Mutating an antibody Fv against endoribonuclease YbeY

We started with an antibody Fv, a heavy chain (HC) paired with a light chain (LC), set against the bacterial endoribonuclease YbeY. Residues are numbered sequentially along each chain.

Target: MKVWLNQRQRGRRVSKKLVTSVLRRVFESENRDGEISILFLDDNGILKLNRKYRGIERPTDVLSFALNQGDFPDPQPEMWGDIVISVETAARQAVEAGDSFEDEITRLLVHGALHLLGYDHERSKKDAARMRRMEWKIISSMEKD

Starting design: VH: QVQLQESGAEVMKPGASVKISCKATGYLTRVYIIEWVKQRPGHGLEWIGEIIFHWGSTYYNEKFKGKATFTADTSSNTAYMQLSSLTSEDSAVYYCARLLDDIFYWGQGTTLTVSS VL: DIELTQSPATLSVTPGDSVSLSCRASQSVLTKLHWYQQKSHESPRLLIKYASTLESGIPSRFSGSGSGTDFTLSINSVETEDFGMYFCQQFYDLEYTFGGGTKLEIK

Co-folded model of the target and the binder:
């Protein structure tokens, strides 16, 4: 698993070791390998992307941009796509949940990675439940380490 | 491996504008960042700013706002820097570089000469 | 902006000498500082990352030390291929800055 990491936020920095370990766990659980691009931004940065690509005029916690889409997706792509996370939103969500910043970053990375793998929580309640169950399974497995 | 190829040397007159290209080849993600750097003899290296390639988000060093403008053409994987209202102080080597893990991976540089 | 001041501006040495190059930041950058070498007509080349980590493929005669505001690049037993310019660069801020450089030249 290869991780391409850039951090262009003014806020708290995220460990590449943490990012890599989380993404490796997600892809191993799905018996997949490849490369991923990760970008951390502030709320303003991710708002611009959310506006441009979703038409939504507000920040969000995570965006995923899958490269393996279309009618005939590659079953083993070399590059899976991009995950973009707002560190400001992650920090606020961690406080609200009573979790550490690193716990919230982990949750968002798992969520974004499962989207790159083809999970979809917006299509149906059944798909949303399946994705949440997988998120919980993966996060729980990392707590034992 | 990403390789960067910049446009060839330019000779320009004061008051003109120039557009320097930076073509990326090799393995590319949708989210990668191109940095622009100016180097004058005796003045060292100056960071001009960056563009998040594919999406077109830009950040400029305040010193270069109004002087430099970044654009990108995703169909050709080429980033551009336009310099306006050229003066002799704009004579320099201009580098593009890919930013990854806080490290610059440099192109070969473009020499710009502004002569009266 | 975070200013980086390199000294000396020029260092004239004979091959085999050992040298130290200084980079001083106007405020703490922790260990978020890189050292680059630039030979005539070439692009900068990364030597030392994160103040003290030797880049893969760089000879072990190069080393870096320091944190906060004071940083040193050391070259043990200078070789003829080492002559050129040396720059420090901070990446503590999103707005990157470089030192003015030290020219290492043959005496």
């Amino acid at each position: 698993m290869k991780v391409w990491l850039n951090q262009r936020q003014r806020g708290r920095r995220v460990s590449k070791k943490l990012v890599t370990s989380v993404l490796r766990r997600v892809f191993e659980s799905e018996n997949r390998d490849g490369e991923i691009s990760i970008l951390f931004l502030d709320d303003n940065g991710i708002l611009k992307l959310n506006r441009k690509y979703r038409g939504i005029e507000r920040p969000t916690d995570v965006l995923s941009f899958a490269l393996n889409q279309g009618d005939f997706p590659d079953p083993q792509p070399e590059m899976w796509g991009d995950i973009v996370i707002s560190v400001e939103t992650a920090a606020r969500q961690a406080v609200e949940a009573g979790d550490s910043f690193e716990d919230e970053i982990t949750r968002l990375l798992v969520h974004g990675a499962l989207h790159l793998l083809g999970y979809d929580h917006e299509r149906s309640k059944k798909d949303a439940a399946r994705m949440r169950r997988m998120e919980w399974k993966i996060i729980s497995s990392m707590e034992k380490d | 491996q990403v390789q960067l190829q910049e446009s060839g040397a330019e000779v320009m007159k004061p008051g003109a504008s120039v557009k320097i290209s930076c073509k990326a080849t090799g393995y590319l993600t949708r989210v990668y960042i191109i940095e622009w750097v100016k180097q004058r003899p005796g003045h060292g290296l100056e960071w001009i700013g960056e563009i998040i390639f594919h999406w077109g988000s830009t950040y400029y060093n305040e010193k270069f706002k109004g002087k430099a403008t970044f654009t990108a053409d995703t169909s050709s994987n080429t980033a551009y820097m336009q310099l306006s209202s050229l003066t002799s102080e704009d004579s320099a080597v201009y580098y593009c570089a890919r930013l990854l893990d806080d490290i610059f991976y440099w192109g070969q540089g473009t020499t710009l000469t502004v002569s009266s | 902006d975070i200013e980086l001041t390199q000294s000396p501006a020029t260092l004239s040495v004979t091959p085999g000498d050992s040298v130290s190059l200084s980079c001083r930041a106007s405020q703490s950058v922790l260990t978020k500082l890189h050292w680059y070498q630039q030979k005539s007509h070439e692009s900068p080349r990364l030597l030392i990352k994160y103040a003290s980590t030797l880049e893969s493929g760089i000879p072990s005669r190069f080393s870096g030390s320091g944190s906060g505001t004071d940083f040193t690049l050391s070259i043990n037993s200078v070789e003829t291929e080492d002559f050129g310019m040396y720059f420090c660069q901070q990446f503590y801020d999103l707005e990157y800055t470089f030192g003015g450089g030290t020219k290492l030249e043959i005496k």

Every structure here, like every gain, loss or tie, was computed rather than measured.

At the outset, CDR-H3 ran alongside the target strand bearing W4, L5 and N6, while HC E50, LC L94 and LC Y96 surrounded target R8. CDR-H1 lay across target L39, M79 and D82, and HC W55 reached a hydrophobic patch including target L49, Y53 and F65.

Step 1. Three HC mutations, W to F at position 55, S to Y at 57 and D to M at 102, were predicted to bind far more tightly. In CDR-H2, F55 covered less of the patch than tryptophan had, but Y57 lay along target helix residues G45, K48 and L49, which serine had scarcely reached. In CDR-H3, M102 exchanged a salt bridge with target R13 for packing against N6 and Q7 and a backbone hydrogen bond to N6. Broader packing may explain the gain, though no mutation could be credited alone. This became the current lead.

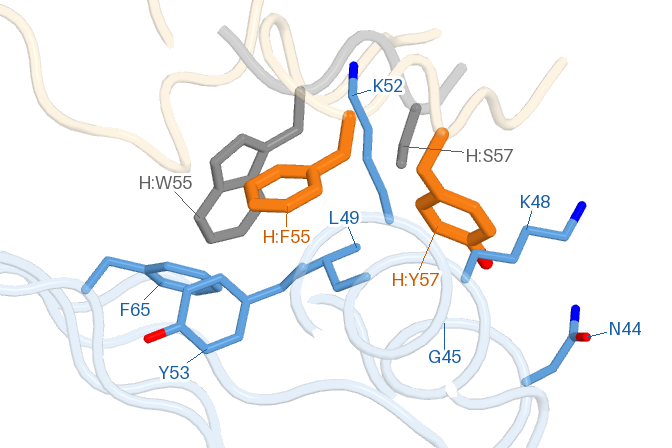
HC W to F at 55 and S to Y at 57 near target G45, K48, L49 and F65, with old side chains gray, new ones orange and target residues blue. Throughout, dashed lines are the polar contacts of just the one model drawn; the discussion ignores those that don't recur across predictions.

Step 2. We saw V to L at HC position 31, I to V at HC 52 and Y to N at LC 96 rank about level with the current lead. HC L31 kept target F65 and D82 while trading L39 for L49, and HC V52 lost already faint contacts. LC N96 gave up tyrosine's hydrogen bond to target R8, suggesting that bond was dispensable. None was kept.

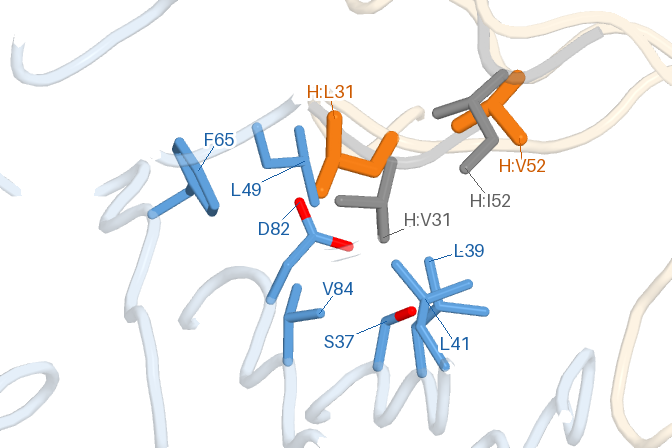
HC V to L at 31 and I to V at 52, with target L39, L49, F65 and D82.

Step 3. Y to R at HC position 57 was predicted to be neutral. The Fv took a different pose, however, with the arginine away from the helix and near the like charge of target R132. The contacts did not explain the tie, and tyrosine stayed.

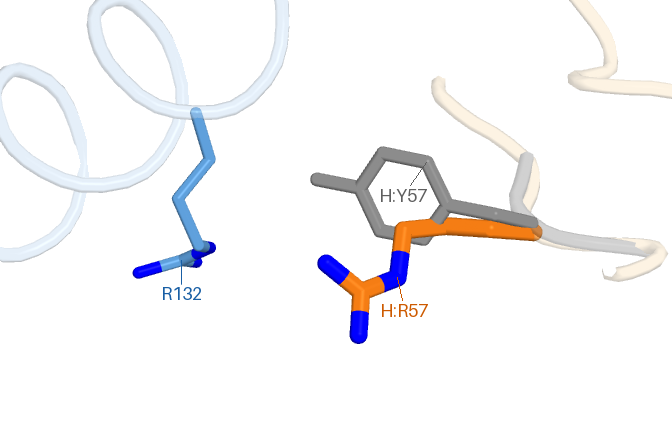
HC Y to R at 57 near target R132, with the old binder overlaid on the new pose.

Step 4. The ranking hardly moved with R to F at HC position 30, M to E at HC 102 and F to A at LC 91. HC F30 added target Y53 to its contact with F65, and HC E102 replaced packing with a hydrogen bond to the target Q7 backbone. Both kept their own backbone bonds, which may have mattered more. LC 91 had no stable contact either way. The current lead stood.

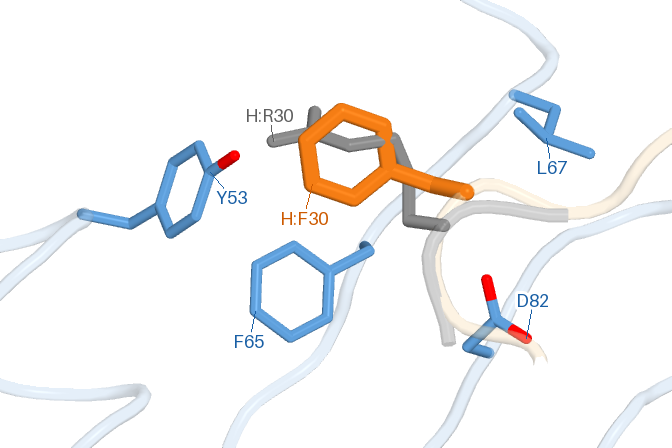
HC R to F at 30 beside target Y53, F65 and D82.

Step 5. E to Y at HC position 50, L to N at HC 99 and Y to I at LC 96 left predicted binding much the same. HC Y50 and LC I96 still lay against target R8, without the former salt bridge and hydrogen bond, while HC N99 only grazed N6 and R8. The pose shifted, perhaps offsetting these losses. The set was dropped.

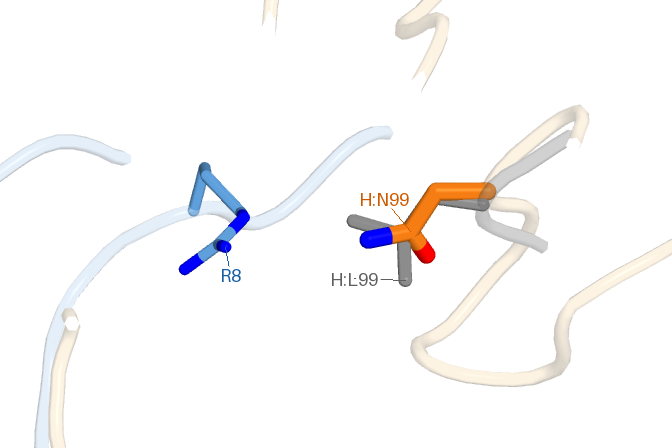
HC L to N at 99 near target R8, with the old binder overlaid on the new pose.

Step 6. E to P at LC position 95 ranked far worse and was discarded. Neither residue made lasting target contact, but neighbouring LC L94 lost its backbone hydrogen bond to target R8, and HC Y59 lost its bond to R10. Proline restricts the backbone and may have reshaped CDR-L3.

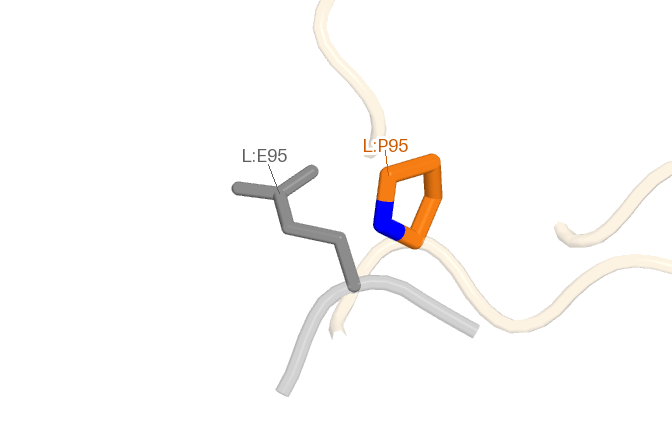
LC E to P at 95, with no target residue close enough to draw.

Step 7. Together, R to K at HC position 30, F to L at HC 55 and Y to M at LC 96 were predicted to be neutral. HC K30 preserved arginine's contacts and added target Y53. HC L55 held target L49 but released K52 and F65, and LC M96 only brushed R8. A smaller hydrophobe at HC 55 seemed tolerable in this company, but the current lead remained.

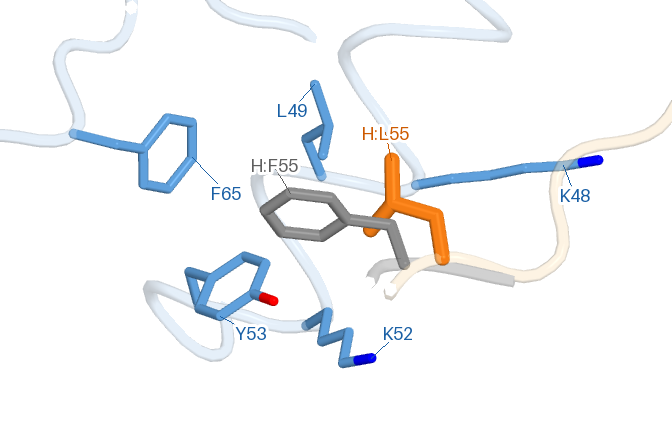
HC F to L at 55 among target L49, K52 and F65.

Step 8. L to T at HC position 99 was predicted to be strongly deleterious. Leucine had nestled against target N6 and R8, with a backbone hydrogen bond to N6; threonine barely reached N6. HC D101 also lost its bond to the target L5 backbone. Leucine probably helped seat CDR-H3, although asparagine had been tolerated alongside other mutations and a shifted pose in step 5. Leucine stayed.

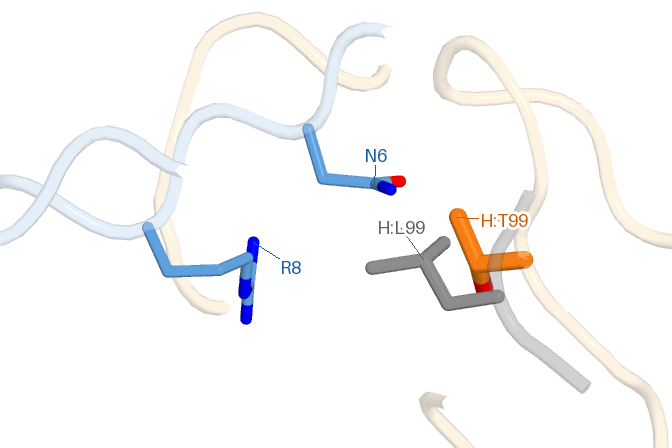
HC L to T at 99 beside target N6 and R8.

Step 9. With F to D at position 55, D to E at 101 and M to S at 102, all in the HC, the design was predicted to bind more weakly. E101 kept the salt bridge to target K16 and added contacts along the strand. But D55 withdrew from target L49 and F65, and S102 made only glancing contact with N6. Lost packing was the likely cost, and the set was dropped.

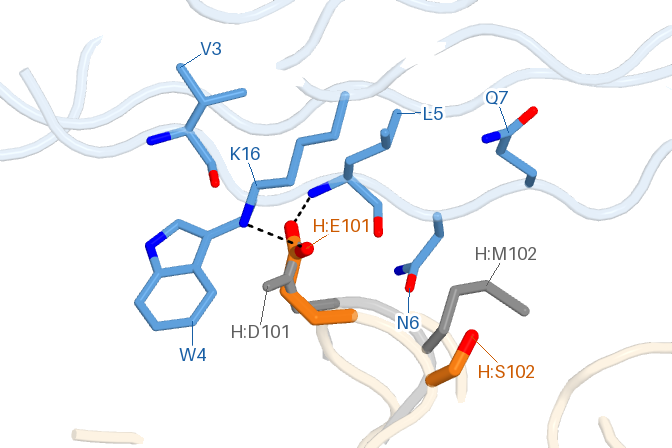
HC D to E at 101 and M to S at 102 along target W4 to Q7 and K16.

Step 10. R to S at HC position 30, Y to F at HC 59 and Y to T at LC 92 ranked about the same as the current lead and were not kept. HC S30 maintained the contacts with target F65 and D82, so a long side chain seemed unnecessary there. HC F59 and LC T92 lost hydrogen bonds to target R10 and R13, respectively, at little apparent cost.

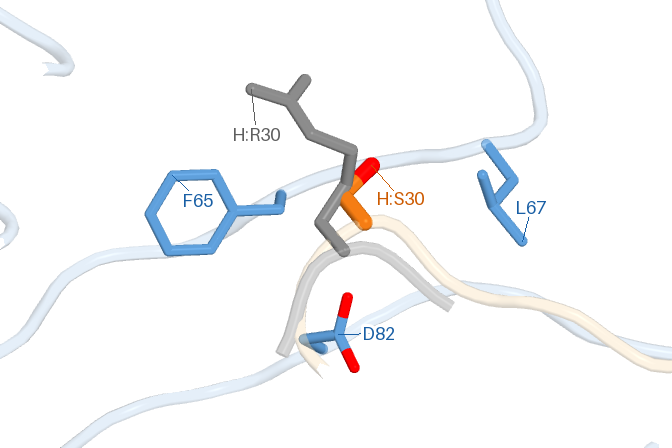
HC R to S at 30 near target F65 and D82.

Step 11. Predicted binding was far worse after T to V at HC position 29, D to Y at HC 101 and L to M at LC 94. The Fv moved to another surface, with HC V29 at target E143, HC Y101 at R25 and S141, and LC M94 around R133. Valine lacks the hydroxyl available to bond with target D82, and tyrosine cannot form a salt bridge with K16; either might have unsettled the pose. The current lead stood.

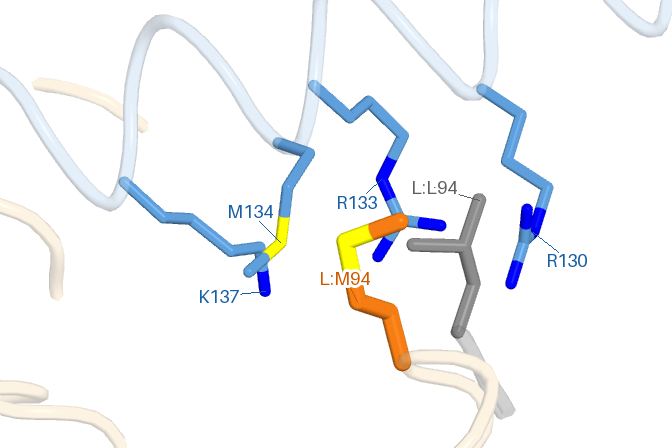
LC L to M at 94 among target R130, R133, M134 and K137, with the old binder overlaid on the new pose.

Step 12. The HC mutations T to H at position 29, F to V at 55 and Y to H at 59 ranked far worse. Again the Fv relocated, setting H29 by target S140 and E143, V55 on W136 and H59 on R133. Valine may have been too short for the hydrophobic patch, but its effect was not separable. None went forward.

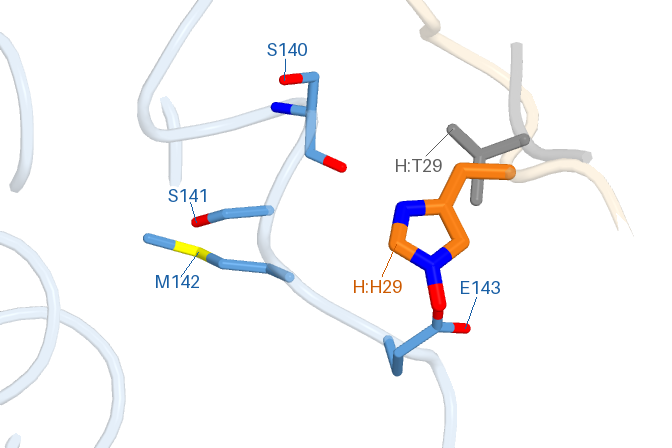
HC T to H at 29 near target S140 and E143, with the old binder overlaid on the new pose.

Step 13. L to S at HC position 100 was predicted to bind far more weakly. Leucine had rested against target W4; with serine, the Fv could not be placed reliably. A small polar side chain presumably could not replace that hydrophobic contact, so leucine remained.

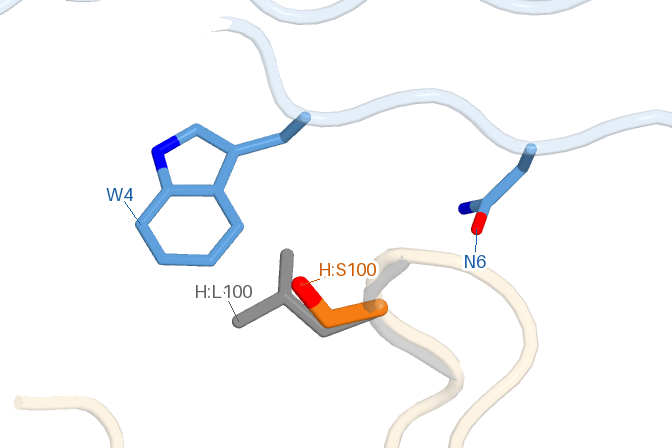
HC L to S at 100 near target W4 and N6, with the variant overlaid on the earlier pose.

Step 14. Combining T to W at HC position 29, L to G at HC 99 and Y to F at LC 96 ranked far worse. No trustworthy pose emerged, so new contacts could not be read. Tryptophan might have crowded the site by target S37, M79 and D82, while glycine removed the side chain that met N6 and R8. The set was dropped.

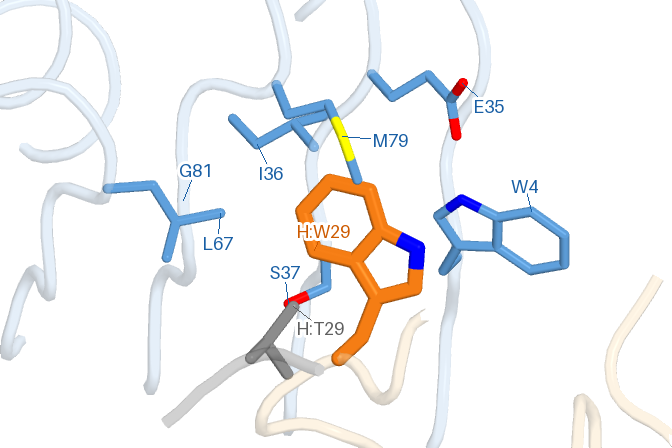
HC T to W at 29, with target S37, L67 and M79.

Step 15. T to S at position 29, H to F at 54 and L to F at 100, all in the HC, were predicted to be highly deleterious. S29 no longer bonded to target D82, F54 lost the backbone bond to K52, and F100 left W4. Hydrophobicity alone was apparently insufficient to hold W4, though the cause could not be isolated. The current lead stayed.

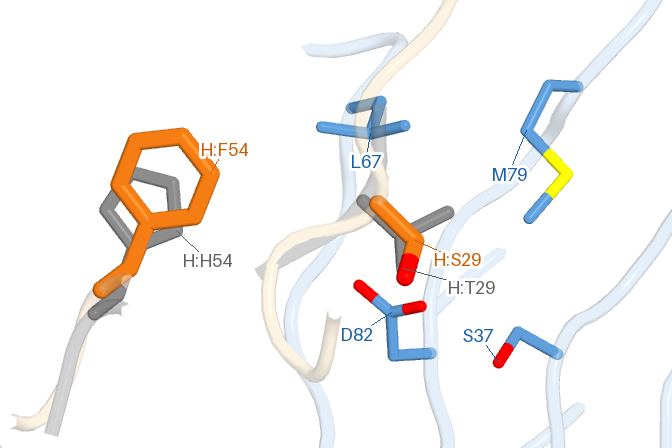
HC T to S at 29 and H to F at 54, with target S37, M79 and D82.

Step 16. G to D at HC position 56 was predicted to be beneficial. Glycine had made no stable contact, whereas aspartate formed a salt bridge with target K52 as HC H54 lost its backbone bond to that lysine. Pairing a charge on this lysine-rich helix plausibly explained the gain, and the mutation was kept.

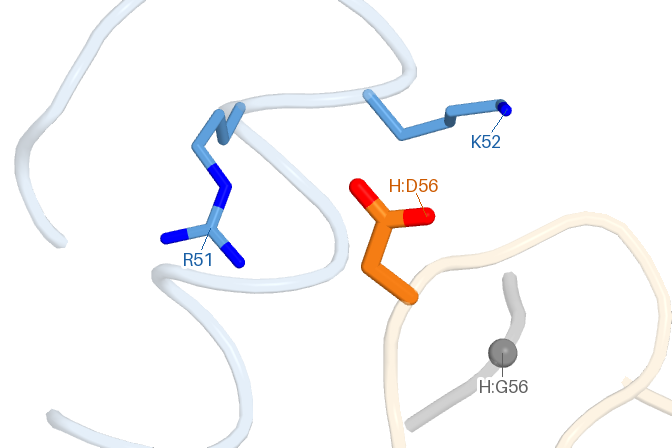
HC G to D at 56 beside target R51 and K52.

That design was the best overall. It carried HC F55, D56, Y57 and M102, ranked far better than the start, and had a confidently predicted interface.

Final design: VH: QVQLQESGAEVMKPGASVKISCKATGYLTRVYIIEWVKQRPGHGLEWIGEIIFHFDYTYYNEKFKGKATFTADTSSNTAYMQLSSLTSEDSAVYYCARLLDMIFYWGQGTTLTVSS VL: DIELTQSPATLSVTPGDSVSLSCRASQSVLTKLHWYQQKSHESPRLLIKYASTLESGIPSRFSGSGSGTDFTLSINSVETEDFGMYFCQQFYDLEYTFGGGTKLEIK

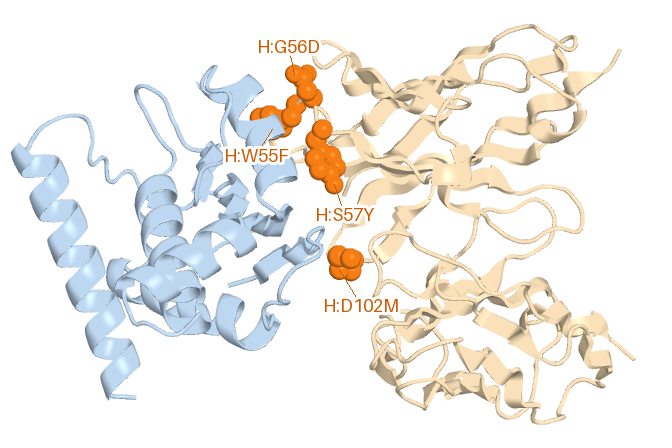
The final complex, with the target pale blue, the binder pale orange and side chains differing from the start as orange spheres.

So what did this target want? The predictions favored leucines at HC 99 and 100 to seat CDR-H3 against target W4, N6 and R8. At the helix, they favored an acid at HC 56 for target K52, beside a sizeable hydrophobe at HC 55 and tyrosine at HC 57. That pair arrived with HC M102, so their shares remained uncertain. HC T29 at target D82 and HC D101 at K16 looked worth keeping, though neither was mutated alone. HC 30 and LC 96 were permissive.

The predictions argued against threonine at HC 99, serine at HC 100, proline at LC 95 and, less surely, aspartate or valine at HC 55. Overall, they favored preserving the packing along the strand while complementing the helix's nonpolar surface and positive charge.